Changes to a minibinder against a Pseudomonadota tail protein

The target is a tail protein from Pseudomonadota, possibly one domain of it: MNNDTQNSAIIELDEPIKRGDNFITSLTVRKPKAGALRGISLIELANLNVSALQIVLPRITEPTLTAHDIANMDPADLLAVGAEVAGFLASKADRLSVSPAK

The starting binder has 87 residues: SALEAALERMRELQRRLERRAEGGDKKTERAVEAAGIVFLFNRRLIREQGDEMSEEERRELLEAMEEQIELRREFLRRLERRARRRQ

Co-folded model of the target and the binder:
């Protein structure tokens, strides 16, 4: 159901991730609950540092990403996926301010 | 402060990324939007928690922001190189 309270986002990867003989071309990223954030520095997560993403993304992606996948992701795809995580944590008002010049 | 300087650098990089994204592909637009979201998150964190942070917490935040700033500089340099080649 596509409503404004969606707890996940679908991201198409510009650089598919190889998984055996197949490729992951898109990801579902779920809104992390407090348990999924256990053991993660909020400071590192807010800045989308790889060490934080290597912990949180395996808990909330479908297909499940590995730390290896994350370390080798295209920077643009990694930023897009990480930003969805940060967006789930940020207030709605701050997200609406993302495009101040336009 | 060092945090405010880092935040200003993130804002400057955001403007440069937005300029390079004009008329570009969806991948570039998505990455630029992501960078904007991270900037806003850090601005809010500093605004709401900055006075309560210890010196060590401020240092940790600055280090995290500096790593992300460098990643964005590298991304911007790649976009600038691609634009020159296509001309």
């Amino acid at each position: 159901m596509n409503n404004d309270t969606q707890n996940s986002a679908i991201i198409e990867l510009d650089e598919p991730i190889k998984r055996g003989d197949n490729f992951i071309t898109s990801l579902t990223v779920r809104k992390p609950k407090a348990g999924a954030l256990r053991g993660i520095s909020l400071i590192e997560l807010a800045n989308l540092n790889v060490s934080a993403l290597q912990i949180v993304l395996p808990r909330i992606t479908e297909p499940t990403l590995t730390a290896h996948d994350i370390a080798n992701m295209d920077p643009a795809d990694l930023l897009a996926v990480g930003a969805e995580v940060a967006g789930f944590l940020a207030s709605k008002a701050d997200r609406l301010s993302v495009s101040p010049a336009k | 402060s060092a945090l405010e300087a880092a935040l200003e650098r993130m804002r400057e990089l955001q403007r440069r990324l937005e300029r390079r994204a004009e008329g570009g592909d969806k991948k570039t637009e998505r990455a630029v939007e992501a960078a904007g979201i991270v900037f806003l998150f850090n601005r809010r964190l500093i605004r709401e928690q900055g006075d309560e942070m210890s010196e060590e917490e401020r240092r940790e935040l600055l280090e995290a922001m500096e790593e992300q700033i460098e990643l964005r500089r590298e991304f911007l340099r790649r976009l600038e190189r691609r634009a020159r080649r296509r001309q």

All structures and outcomes here come from computation, not from experiment.

The first trial changes binder isoleucine 37 to tyrosine, following which the target is predicted to be bound better than by the starting design. Ile37, on the binder's second helix, touches only target Val98. The tyrosine keeps that contact and also reaches target Ala86, Ala90, Asp94 and Arg95, so its larger ring probably covers surface that isoleucine leaves bare. This design becomes the baseline, the best so far, on which the next trial builds.

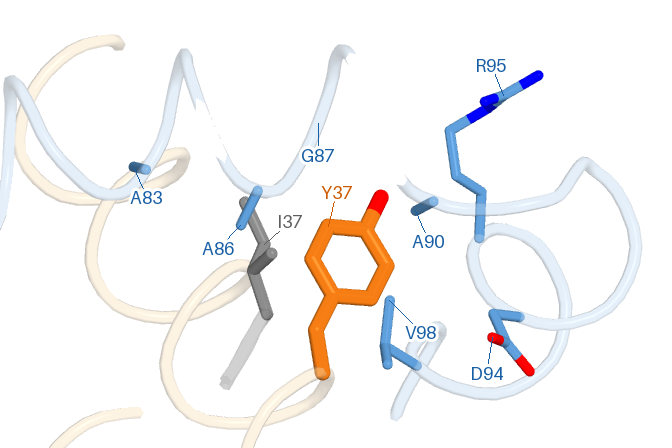
Isoleucine 37 (old side chain, gray) to tyrosine (new, orange), with target residues in blue, including Ala86, Ala90, Asp94, Arg95 and Val98. Only one of the repeated predictions is pictured each time, with dashes for its possible hydrogen bonds; the text follows the consensus of the predictions, so the two can differ.

Next is binder arginine 44 to isoleucine, and the computed verdict is a large loss. Arg44, on the second helix, forms a salt bridge with target Asp94, which an uncharged side chain cannot replace. The variant cannot be placed reliably on the target, suggesting that this charge pair helps anchor the helix. Arg44 stays.

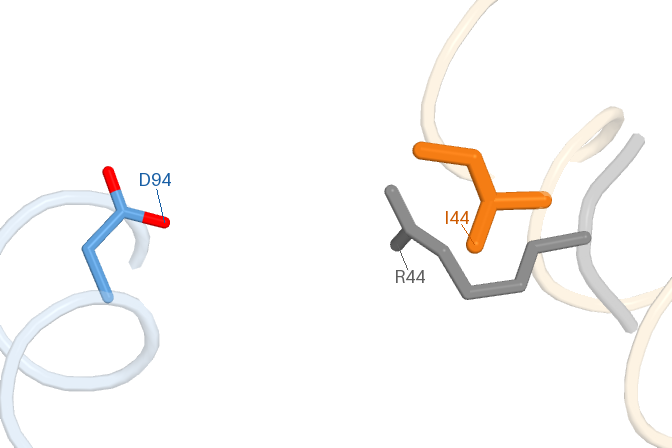
Arginine 44 to isoleucine, with target Asp94.

Changing binder glutamate 33 to alanine and phenylalanine 75 to leucine is expected to give a looser binder than the baseline. Glu33, on the second helix, rests against target Val98, and Phe75, on the third, against target Ala76 and Leu79. Both replacements are smaller and may cover less surface, but the variant has no dependable modelled position, and neither change can be blamed alone. Both are dropped.

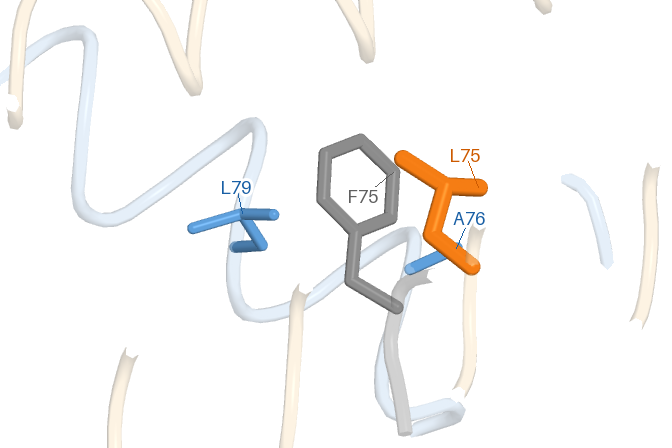
Phenylalanine 75 to leucine, with target Ala76 and Leu79.

The predicted outcome of binder glutamate 67 to serine is no real change in binding. Glu67, on the third helix, lies against target Asn49 and hydrogen bonds to the backbone of target Val50, whereas the shorter serine only grazes Asn49. That hydrogen bond appears dispensable, at least with a small polar replacement. The baseline keeps Glu67.

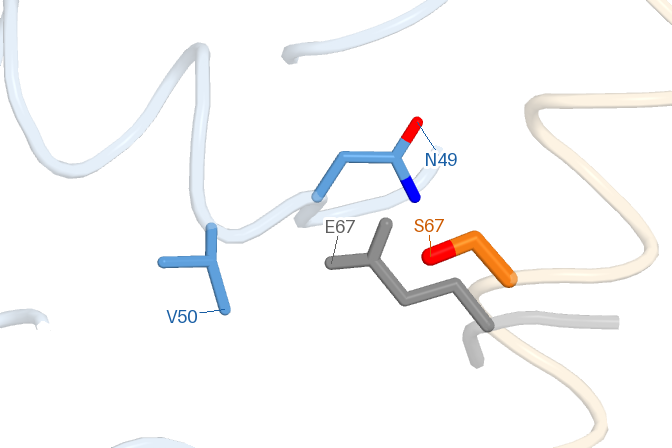
Glutamate 67 to serine, with target Asn49 and Val50.

Following binder arginine 82 to alanine, the target is predicted to be bound worse than by the baseline. Arg82, late in the third helix, makes a salt bridge with target Asp14, while alanine has no lasting contact. Binder Tyr37 also loses target Arg95 and Val98, and binder Leu40 loses Val98, so the bridge may help seat distant parts of the interface. Arg82 is retained.

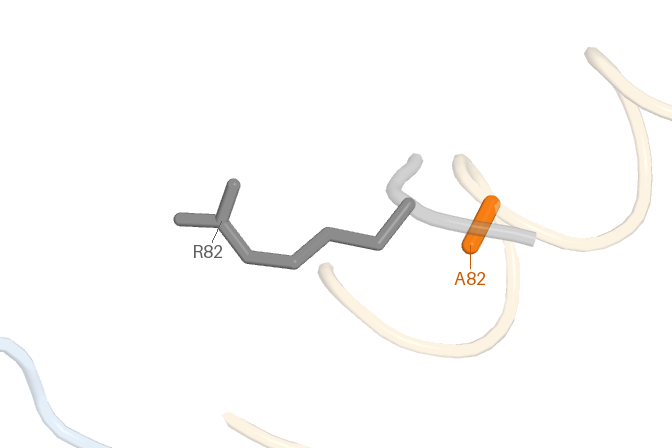
Arginine 82 to alanine, with the old binder laid onto the new pose and no target residue near enough to draw.

Binder lysine 27 to tyrosine is tried with tyrosine 37 to phenylalanine, and the computed verdict is a large loss. Lys27, on the second helix, forms salt bridges with target Asp14 and Asp77 and a hydrogen bond to the backbone of target Glu12. The changes remove both the positive charge facing this acidic patch and the hydroxyl of binder Tyr37. Either could matter, and no trustworthy model of the complex emerges. Neither is kept.

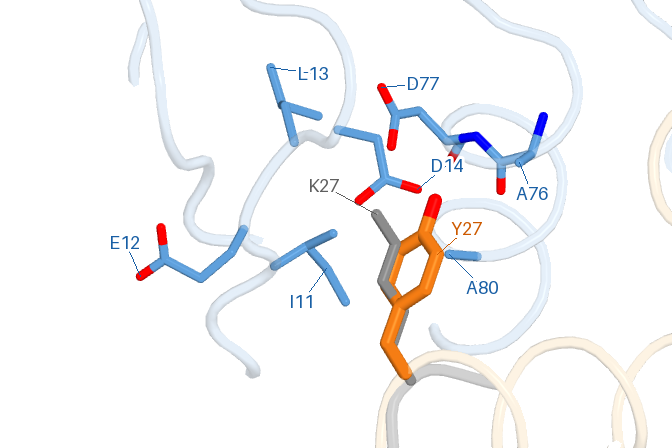
Lysine 27 to tyrosine, with the variant laid onto the earlier design's pose near target Glu12, Asp14, Asp77 and Ala80.

Changing binder glutamine 49 to lysine and phenylalanine 75 to tyrosine is expected to make a tighter binder than the baseline. Position 49, on the second helix, has no stable contact before or after, and Tyr75 meets target Ala76 and Leu79 as phenylalanine does. Elsewhere, binder Leu40 shifts from target Val98 to Asp94, binder Phe41 gains target Leu42, and binder Ala31 loses target Leu79. These shifts do not clearly explain the gain or show which change causes it. Both enter the baseline.

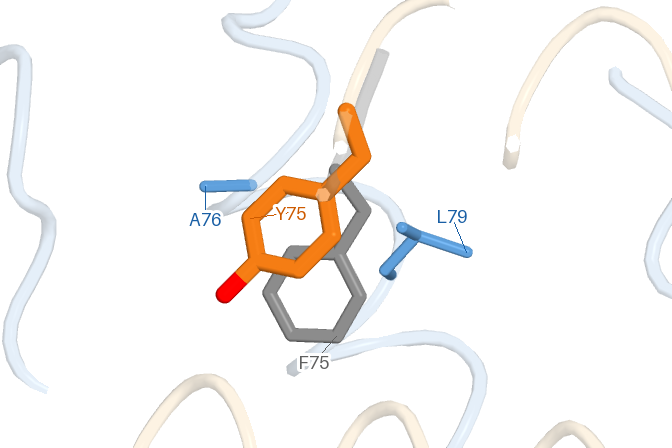
Phenylalanine 75 to tyrosine, with target Ala76 and Leu79.

The predicted outcome of binder glutamate 67 to valine with leucine 71 to isoleucine is a large loss of binding. Val67 gives up the contacts with target Asn49 and Val50, and Ile71 keeps target Leu79 but loses Pro75. Binder Ala64 also loses its backbone hydrogen bond to target Asn49. Since serine is tolerated at 67, the missing glutamate is an unlikely sole cause. Both new side chains branch next to the backbone, which may suit the third helix poorly. The baseline stands.

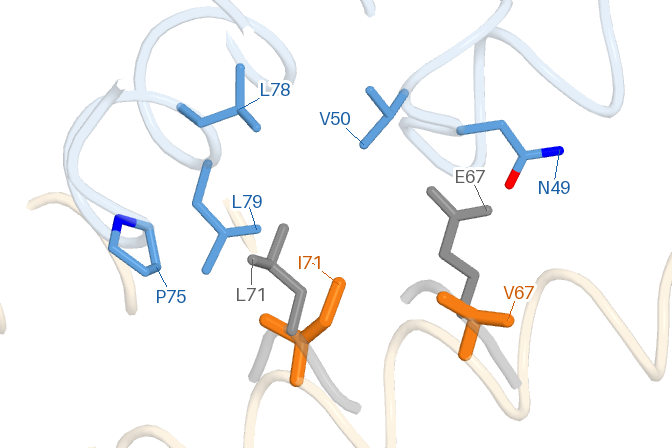
Leucine 71 to isoleucine and glutamate 67 to valine, with target Asn49, Val50, Pro75, Leu78 and Leu79.

Following binder arginine 30 to alanine, the target is predicted to be bound far better than by the baseline. Arg30, on the second helix, has a salt bridge with target Glu84. Alanine trades this for contact with target Ala80, and neighbouring binder Ala31 regains target Leu79. A small side chain probably lets the helices fit more closely, which here seems worth more than the charge pair. Ala30 is carried forward.

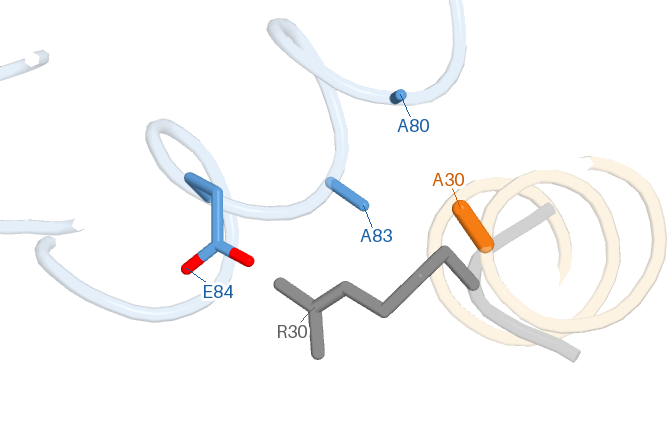
Arginine 30 to alanine, with target Ala80, Ala83 and Glu84.

For binder methionine 65 to leucine, the computed verdict is a large loss. Met65, on the third helix, only brushes target Asn47, yet the variant finds no reliable position on the target. So slight a contact does not explain the result, although methionine may support the binder's own fold. Met65 stays.

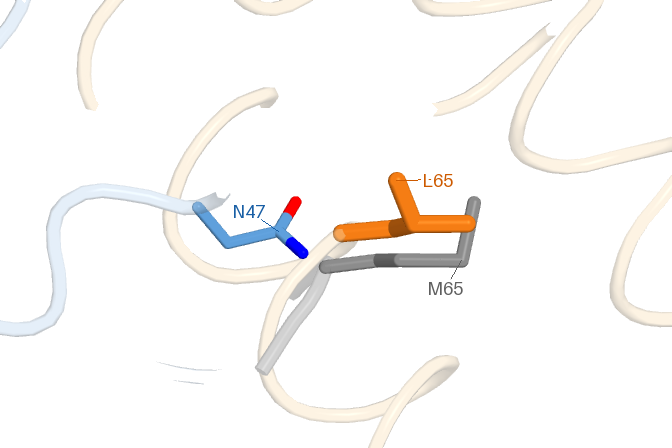
Methionine 65 to leucine, with target Asn47.

Changing binder lysine 27 to proline is expected to make a looser binder than the baseline. The salt bridges to target Asp14 and Asp77 disappear along with the hydrogen bond to target Glu12, leaving faint contact with target Asp14 and Ala76. This single change supports the idea that the acidic patch favors a long, positive side chain, though proline may also disturb the helix. Lys27 is retained.

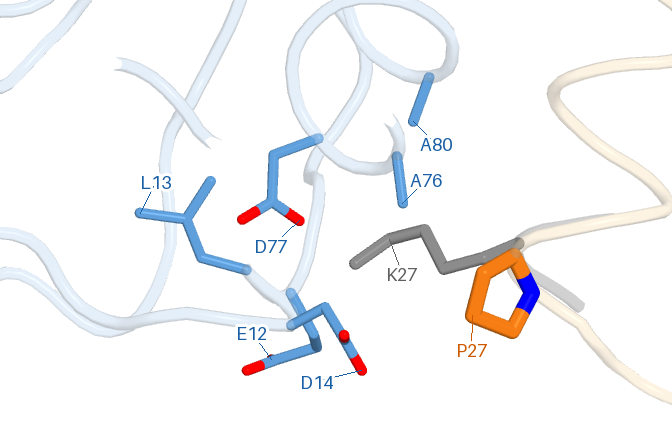
Lysine 27 to proline, with target Glu12, Asp14, Ala76 and Asp77.

The predicted outcome of binder glutamate 33 to phenylalanine is a large loss of binding. The ring keeps the contact with target Val98 and adds Ala86 and Gly87, but binder Tyr37 loses target Gly87, Arg95 and Val98. The two rings, a helical turn apart, probably compete for the same surface. The change is dropped.

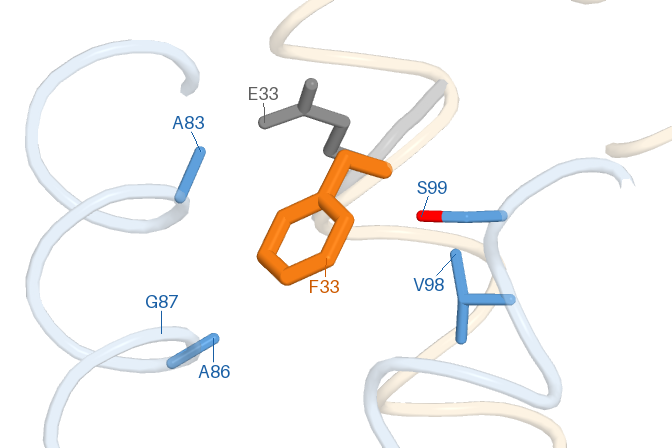
Glutamate 33 to phenylalanine, with target Ala86, Gly87 and Val98.

Following binder valine 38 to alanine and arginine 78 to glutamate, the target is predicted to be bound worse than by the baseline. Val38, on the second helix, sits against target Asn47 and Leu48, while alanine only skims target Ala46 and Asn47. Arg78, on the third helix, pairs with target Asp74 and touches Pro75; glutamate does neither and may be repelled by the aspartate. Lost packing and reversed charge could both contribute, and neither change is kept.

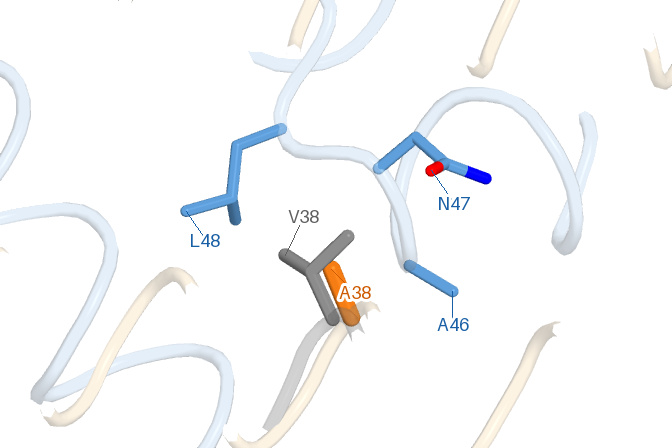
Valine 38 to alanine, with target Ala46, Asn47 and Leu48.

Binder leucine 40 to lysine is tried with arginine 78 to glutamate, and the computed verdict is a large loss. Leu40, on the second helix, leans on target Asp94, but lysine makes no lasting contact despite its complementary charge. Glu78 again lacks the bridge to target Asp74. Binder Glu33 and Tyr37 both lose target Val98, and Tyr37 also loses target Arg95. The effects of the two changes are not isolated, and the baseline stands.

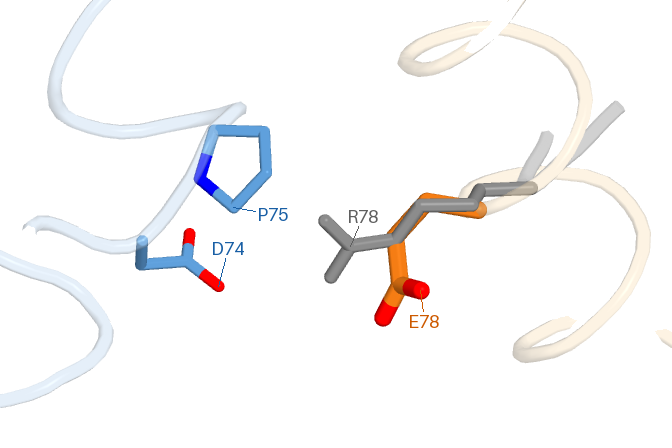
Arginine 78 to glutamate, with target Asp74 and Pro75.

Changing binder alanine 34 to proline and arginine 78 to lysine is expected to make a much looser binder than the baseline. Pro34 still touches target Ala83, and Lys78 keeps the bridge to target Asp74 while losing Pro75. However, binder Lys27 and Ala30 lose target Ala80, and binder Ala31 loses target Leu79. Proline may distort this close-fitting stretch of the second helix, although the lysine could also contribute. Both are dropped.

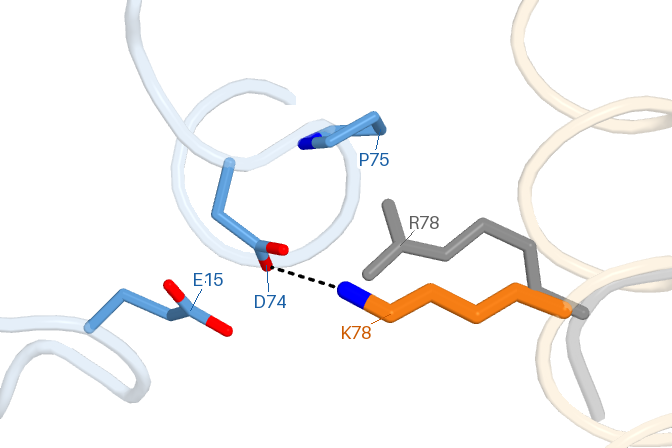
Arginine 78 to lysine, with target Glu15, Asp74 and Pro75.

The predicted outcome of binder arginine 72 to glutamine is a gain in binding. Arg72, on the third helix, has no stable contact with the target. Glutamine lightly touches target Leu79, and binder Glu74 gains contact with target Pro75. The helix may settle better, though these small additions are only a partial explanation. Gln72 joins the baseline.

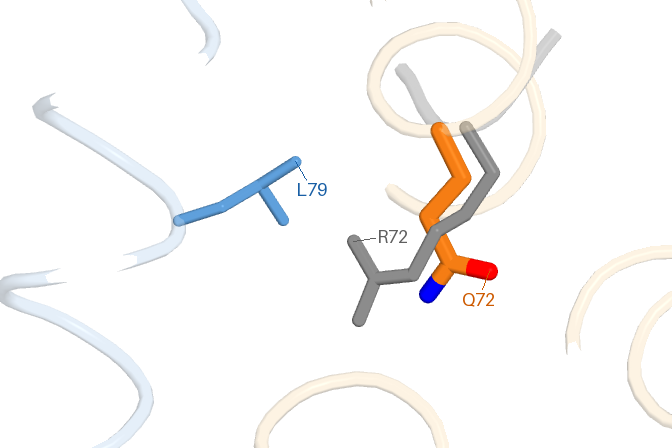
Arginine 72 to glutamine, with target Leu79.

This baseline is the best design overall and is predicted to bind far better than the start. It carries Ala30, Tyr37, Lys49, Gln72 and Tyr75: SALEAALERMRELQRRLERRAEGGDKKTEAAVEAAGYVFLFNRRLIREKGDEMSEEERRELLEAMEEQIELQREYLRRLERRARRRQ

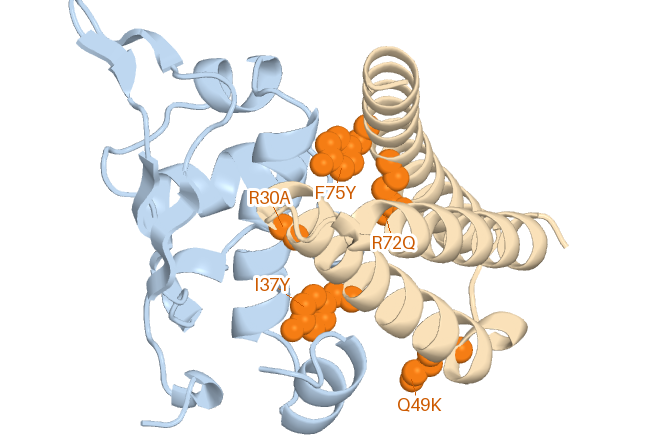
The final complex, with the target pale blue, the binder pale orange and side chains that differ from the start as orange spheres.

The predictions favor a binder whose second helix has small side chains at 30, 31 and 34, fitting against target Ala80, Leu79 and Ala83, and a tyrosine at 37 spanning the surface from target Ala86 to Val98. Binder Val38 and Phe41 supply nonpolar packing between target Leu42 and Leu48, while binder Asn42 and Gln68 hydrogen bond to target Asn47. On the third helix, binder Leu71 and an aromatic ring at 75 cover the patch around target Pro75, Ala76 and Leu79, and glutamine is preferred to arginine at 72. Of these positions, 31, 41, 42 and 68 are never varied, so their roles rest on modelled contacts alone.

Around this core, the predictions favor positive binder side chains facing target aspartates: Lys27 for Asp14 and Asp77, Arg44 for Asp94, and Arg78 for Asp74. They also favor keeping binder Met65 and Arg82, although neither makes a steady contact in the final model. They disfavor arginine at 30 and a second ring at 33 beside Tyr37. Prolines in the second helix, a negative charge at 78, and valine at 67 with isoleucine at 71 also look best avoided, though most of that evidence comes from paired changes.